Biochemist: The target is the anti-sigma F factor antagonist from Bacilli, and the binder is an 84-residue minibinder.

Target sequence: MHFQLEMVTRETVVIRLFGELDHHAVEQIRAKISAAIFQGTVTTIIWNLEGLSFMDSSGVGLVLGRMRELEAVAGRTILLNPSPTMRKVFQFSGLGPWMMDATEEQAIDRVRGIVNG

Starting binder: NLDGRIIRFRGSILVPKDVDIRSPEMKEEFKEFALDLLRDRLAIRGFSFTNATVEIDYDVGPSDFPDHVEVPFLVIGELVALPN

This is the structural model for those sequences.
Amino acid sequence: MHFQLEMVTRETVVIRLFGELDHHAVEQIRAKISAAIFQGTVTTIIWNLEGLSFMDSSGVGLVLGRMRELEAVAGRTILLNPSPTMRKVFQFSGLGPWMMDATEEQAIDRVRGIVNG
Amino acid sequence: NLDGRIIRFRGSILVPKDVDIRSPEMKEEFKEFALDLLRDRLAIRGFSFTNATVEIDYDVGPSDFPDHVEVPFLVIGELVALPN
């Protein structure tokens, strides 16, 4: 399995990516998440990248496209624990400000406002 | 036995339009990045490479994202098995 989707609050989804993100997985994730954003059931996405070893530009496009959709609802994006190479990918793509090094629980707490740090 | 085979690794990256992709600094960063991507991908499979060249296509067109361009690259090198 290359990804997991989990609703961790009323409107926050965690997307966990593992191994190599291919074009077919990109399209599956896009379809599910775009529908959820459009329906108003998701306003925050935490991308857990700790298990991600490789992705091509279609993976960056997946993130960028969901970020644009979330802007319409003042939503939030977190790129959690990218590898050194994936950091370079996101920096080249202008996504540096959305990266976070934290546990999944810490990221969820930050989204919920439970832990102000 | 894959040792010594020529490998061709194609990819691309989405870059904001306001980045000067043709500056000497960015050209060097793109080459290093393409090599790092291939190295990471092969390491999972117990391989690396040697004698690599990187070709980057700077004649970029529009991407699906109006604020970005898609910069294609090709890495050509020789496959090498990593020691166990």

What does the site look like?

Structural biologist: It is largely helical. The target presents hydrophobic F54, V60, L64, V89 and F92, polar S57, T85 and S93, acidic E20 and D22, and basic R68 and K88. The binder meets these mainly with its first strand, first helix, a loop and its fourth strand. All structures and effects here are computed, not measured.

Biochemist: If the binder acquires P66->N, which way does binding move?

Structural biologist: Probably nowhere; the prediction stays flat. The loop proline rests against the target's R68, while asparagine finds no lasting partner, so that contact seems dispensable. The starting design remains the baseline.

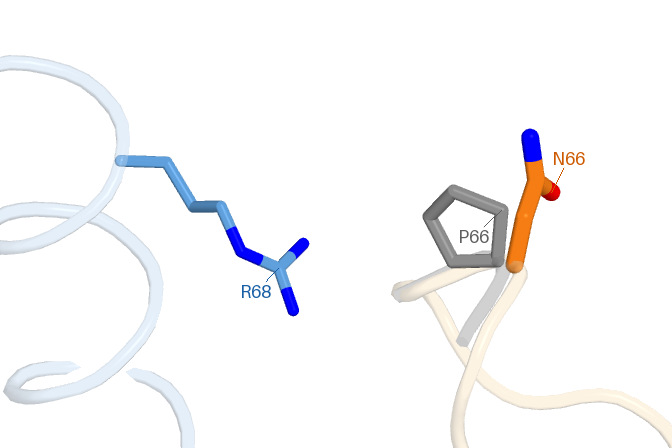
P66->N beside target R68, with the old side chain gray, the new one orange and target residues blue. Dashes in these pictures mark polar contacts in a single prediction; the text follows the consensus of the predictions, so the two can differ.

Biochemist: Is the L14->K mutant worth pursuing?

Structural biologist: Yes, it is predicted to bind better, and it becomes the baseline. In the first strand, leucine touches the target's V60 and makes a backbone hydrogen bond to its S93. Lysine keeps both and also lies against target S57 and G61. No salt bridge appears, so its long, flexible chain may matter more than its charge.

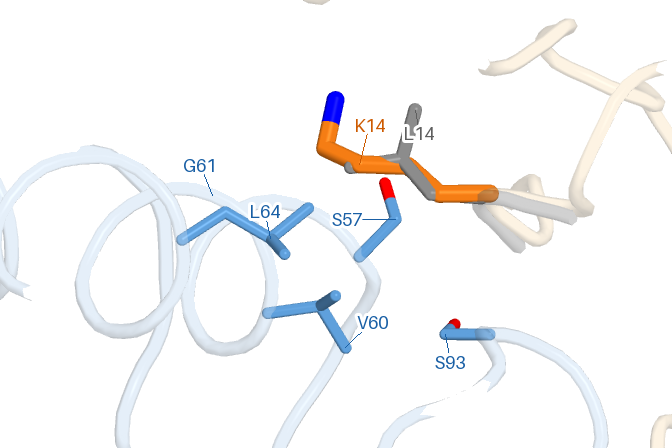
L14->K with target S57, V60, G61, L64 and S93.

Biochemist: Is H68->V deleterious to binding?

Structural biologist: Yes, severely so in the prediction. This fourth-strand histidine sits against the target's L64 and hydrogen-bonds to the backbone of its S93. Valine's side chain cannot make that bond, which may be why the mutant cannot be placed reliably on the target.

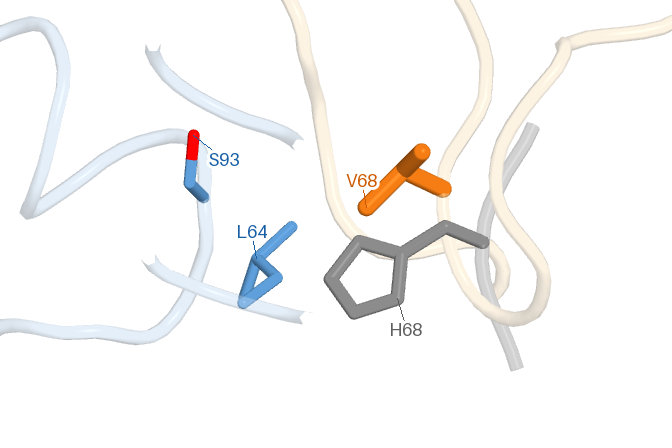
H68->V with target L64 and S93.

Biochemist: Is R41->M favourable or unfavourable?

Structural biologist: Strongly unfavourable, as modelled. From the first helix, arginine forms a salt bridge with the target's E20 and leans on its F54. Methionine preserves the F54 contact but has no charge, which points to the salt bridge as the important part.

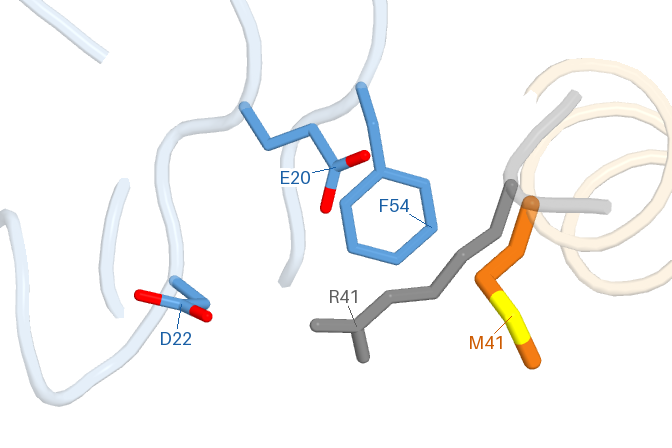
R41->M with target E20, D22 and F54.

Biochemist: Does E32->R make the binder bind better?

Structural biologist: No, predicted binding is worse. The helix glutamate only grazes the target's K88, but arginine puts a positive charge close to that lysine. Repulsion is the likely cost, even from a position at the margin of the interface.

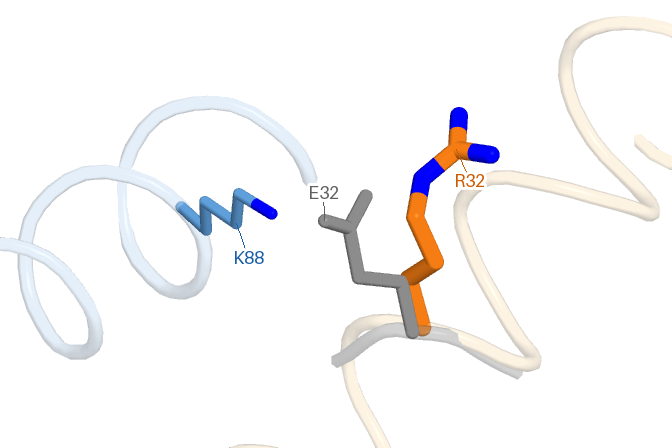
E32->R beside target K88.

Biochemist: Suppose the baseline acquires D36->T. Where does binding go?

Structural biologist: Downward, by the prediction. One helical turn along, aspartate forms a salt bridge with the target's K88. Threonine gives that up and merely brushes target T85. This too suggests that the lysine is best met by negative charge.

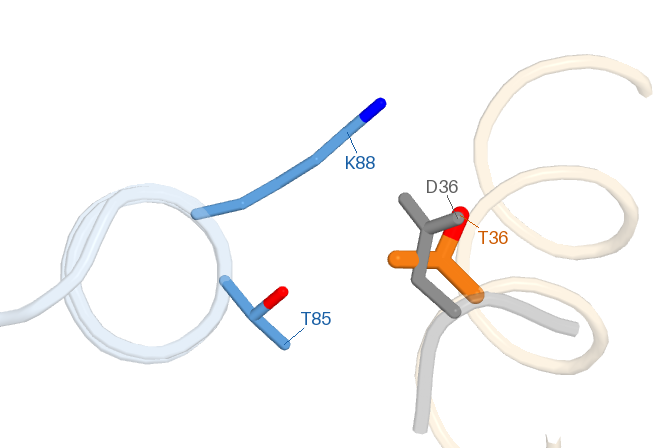
D36->T with target T85 and K88.

Biochemist: Is H68->I worth pursuing for binding?

Structural biologist: No, it is expected to bind far worse, and no dependable bound arrangement emerges. Isoleucine is larger than valine but equally unable to replace histidine's hydrogen bond to the target's S93 backbone. A branched hydrocarbon beside target L64 is apparently no substitute for the polar ring.

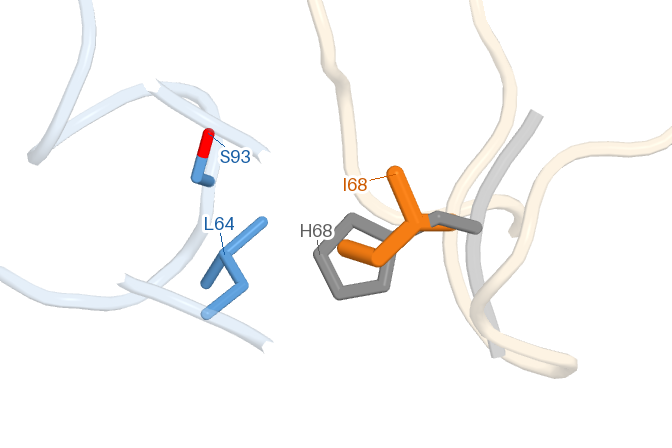
H68->I with target L64 and S93.

Biochemist: Does F65->E harm binding?

Structural biologist: Yes, the predicted loss is large. This loop phenylalanine covers the target's G61, L64, G65 and R68, and glycines leave a helix surface open to a flat ring. Glutamate is presumably too polar to lie there, though the mutant's placement is too uncertain to describe new contacts.

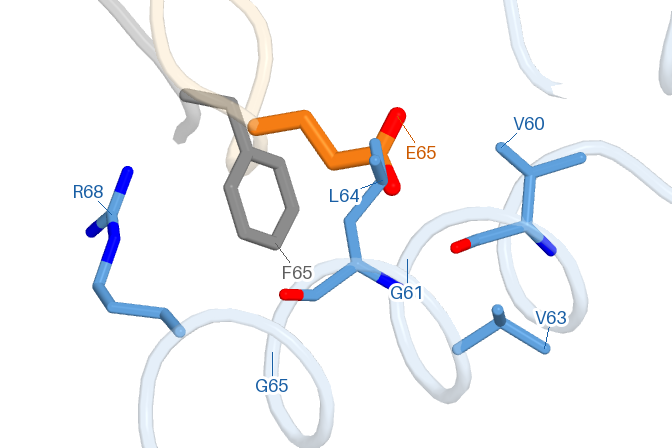
F65->E laid onto the earlier design's pose, with target G61, L64, G65 and R68 among the residues drawn.

Biochemist: Would you call I13->F favourable or unfavourable?

Structural biologist: Unfavourable, by a wide computed margin. Isoleucine in the first strand packs against the target's F92. Phenylalanine loses that contact and only skims target S57. The larger ring probably does not fit the space, despite being hydrophobic too.

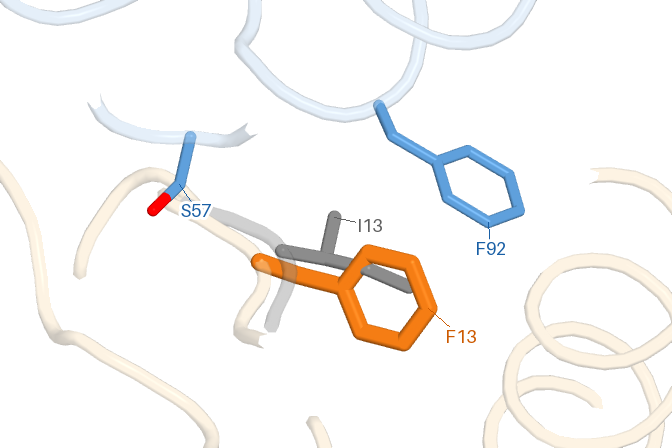
I13->F with target S57 and F92.

Biochemist: Does L37->W improve binding?

Structural biologist: No, modelled binding falls. The helix leucine touches the target's F54, and tryptophan keeps that contact while also reaching its D56. The contacts alone do not explain the drop, though crowding is possible.

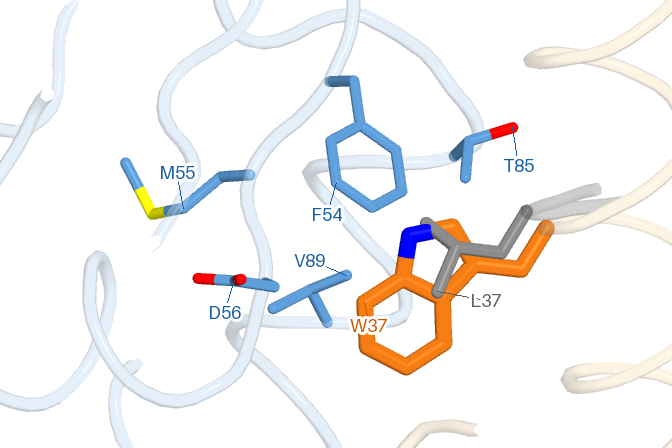
L37->W with target F54, M55, D56, T85 and V89.

Biochemist: With F33->D in the baseline, which direction does binding take?

Structural biologist: Steeply downward, the prediction says. The ring extends from the first helix onto the target's T85, V89 and F92. With aspartate, no trustworthy complex emerges, plausibly because placing a charge against this mostly nonpolar patch is costly.

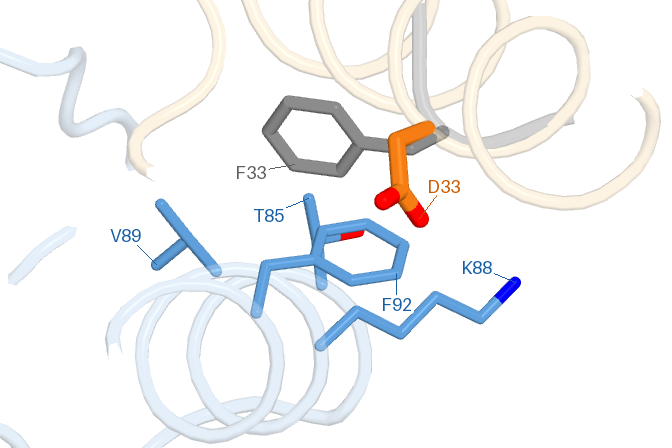
F33->D laid onto the earlier design's pose, with target T85, K88, V89 and F92.

Biochemist: Is the E29->M mutant worth taking further?

Structural biologist: Not for binding, which is predicted to be about the same. Either side chain at this helix position lies against the target's F92. Binder F33 and I44 pick up contacts with target K88 and S53, respectively, without evident benefit. The baseline still carries only L14->K.

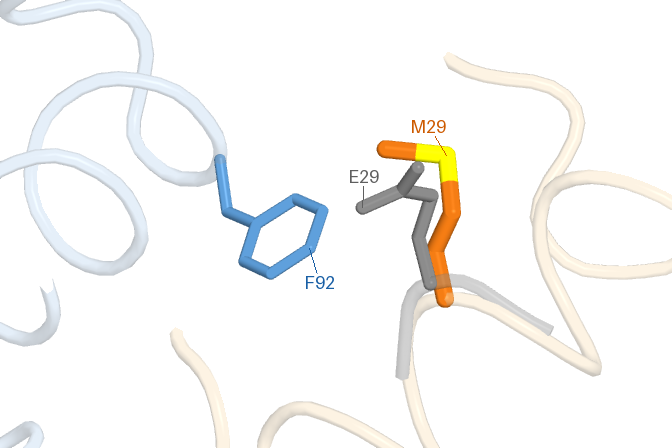
E29->M beside target F92.

Biochemist: Is F33->Y deleterious?

Structural biologist: No, it is predicted to be highly advantageous, and it joins the baseline. Tyrosine covers the same target residues, T85, V89 and F92, while binder I44 gains a contact with target S53. No hydrogen bond appears for the added hydroxyl, so the contacts leave the size of the gain unexplained.

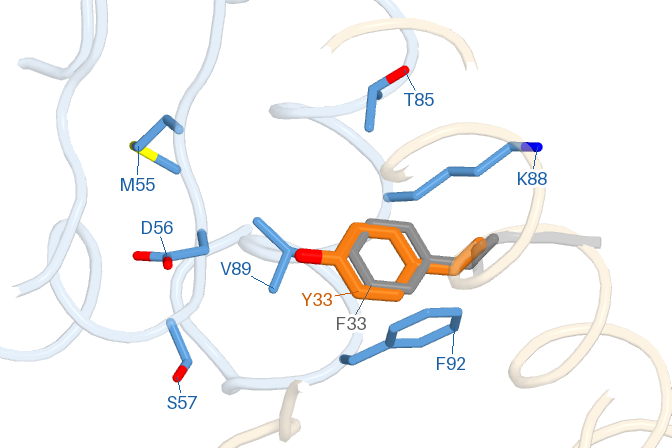
F33->Y with nearby target residues including T85, K88, V89 and F92.

Biochemist: Is K14->F favourable for binding, or unfavourable?

Structural biologist: Very unfavourable in the prediction. Phenylalanine retains the backbone bond to the target's S93 and contacts with its S57 and V60, but trades G61 for L64. Since lysine also outperforms leucine, this spot seems to suit a slender chain with a polar tip better than hydrophobic bulk.

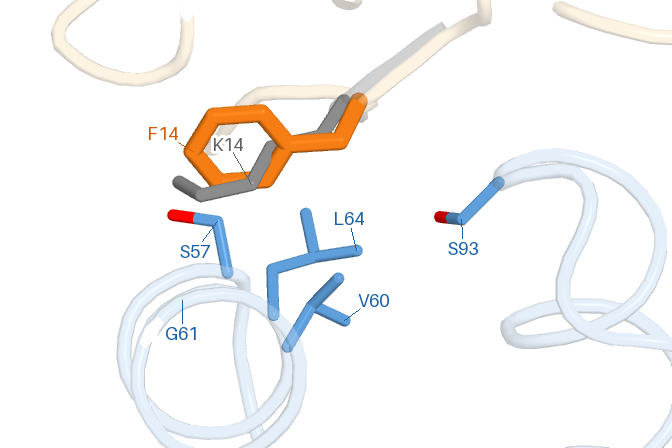
K14->F with target S57, V60, G61, L64 and S93.

Biochemist: Does P16->S give better binding?

Structural biologist: Yes, predicted binding goes up, and the mutation is kept. This first-strand position still touches the target's S93 and now forms a backbone-to-backbone hydrogen bond with its F92. Proline lacks an amide hydrogen, so restoring one may be what helps. Binder V15 also settles against target F92, although binder S12 loses its hydrogen bond to target S57.

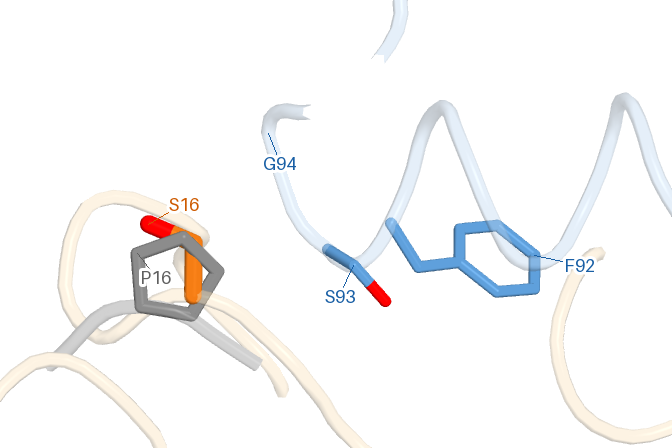
P16->S with target F92, S93 and G94.

Biochemist: If that baseline gains E29->K, how does binding move?

Structural biologist: It is expected to stay level, so glutamate remains. Lysine touches the target's F92 just as glutamate and methionine do. Negative, neutral and positive side chains all serve, suggesting that the contact relies on their shared carbon stem.

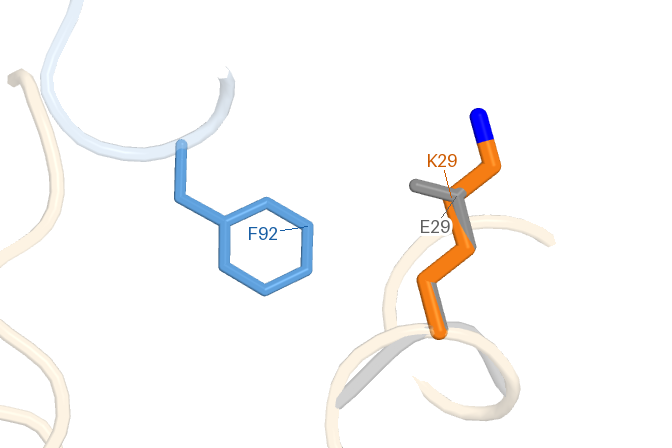
E29->K beside target F92.

Biochemist: Is Y33->A worth pursuing?

Structural biologist: Not for binding; it is computed to be about unchanged, and tyrosine stays. Of the target's T85, K88, V89 and F92, alanine touches only K88. However, binder V19 and I21 now meet target F92, while binder M26 leaves it. That repacking may compensate, so a ring is not indispensable here, at least in a binder carrying S16.

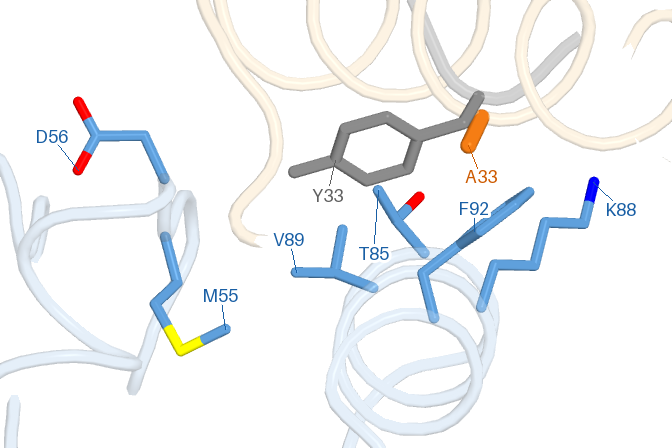
Y33->A with nearby target residues including T85, K88, V89 and F92.

Biochemist: Is D64->E detrimental to binding?

Structural biologist: No, it is modelled as neutral and is not adopted. The loop aspartate has no persistent contact with the target. Glutamate just reaches the target's R68, apparently too loosely for the opposite charges to pay off.

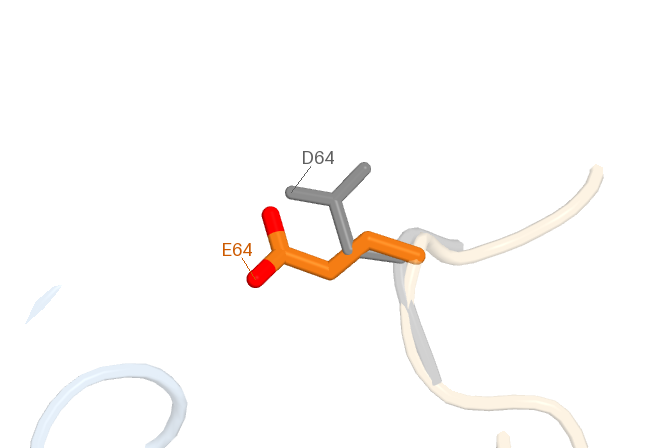
D64->E, with no target residue close enough to be drawn.

Biochemist: And F30->I: favourable or unfavourable?

Structural biologist: Unfavourable, with a large predicted loss. The helix phenylalanine presses against the target's F92, whereas isoleucine holds no stable contact. Binder F9, V15 and S16 also lose their packing against target F54, F92 and S93, respectively, so the ring may support the neighbouring strand as well.

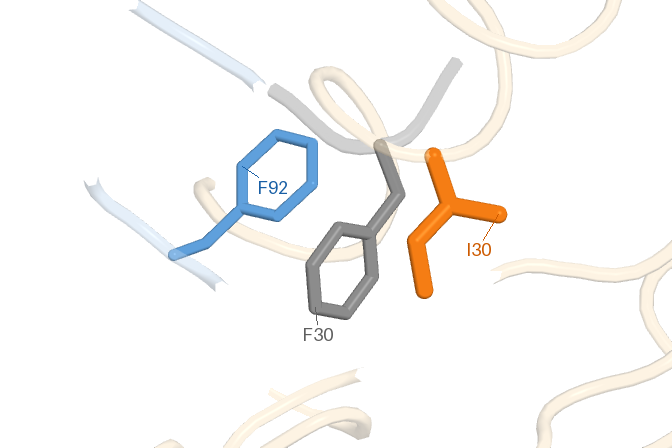
F30->I beside target F92.

Biochemist: Which design comes out best overall?

Structural biologist: The one carrying L14->K/P16->S/F33->Y. It is predicted to bind far better than the start, with a confidently modelled interface.

Its sequence: NLDGRIIRFRGSIKVSKDVDIRSPEMKEEFKEYALDLLRDRLAIRGFSFTNATVEIDYDVGPSDFPDHVEVPFLVIGELVALPN

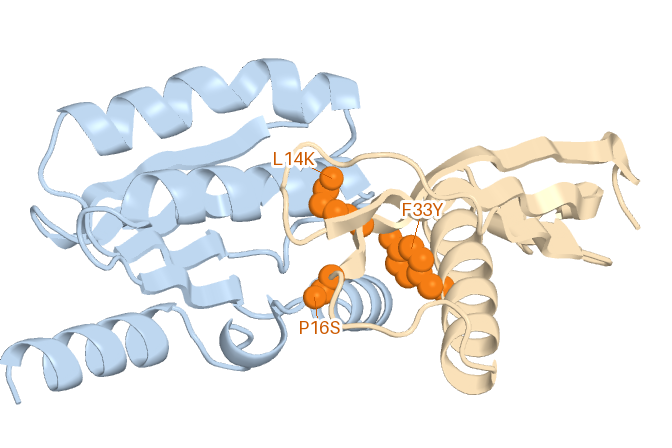
The whole final complex, with the target pale blue, the binder pale orange and the side chains that differ from the start as orange spheres.

Biochemist: So what does this target want from a binder?

Structural biologist: The predictions favour well-fitted hydrophobic packing: binder I13 and F30 against the target's F92, and binder F65 over the helix around its G61 and L64. They also favour precise polar partners, with binder H68 bonding to the target's S93 backbone, binder R41 pairing with its E20 and D22, and binder D36 with its K88. Among the binder residues tried, lysine is preferred at 14, and serine, with its available backbone amide, at 16. Tyrosine beats phenylalanine at 33, though alanine roughly matches it alongside S16. Binder positions 29, 64 and 66 tolerate the changes tried.

The predictions argue against larger aromatic replacements at binder positions 13, 14 and 37, acids at 33 and 65, and branched aliphatic side chains in place of the rings at 30 and 68. They also discourage removing the charges at 36 and 41, or placing a positive charge at 32, beside the target's K88.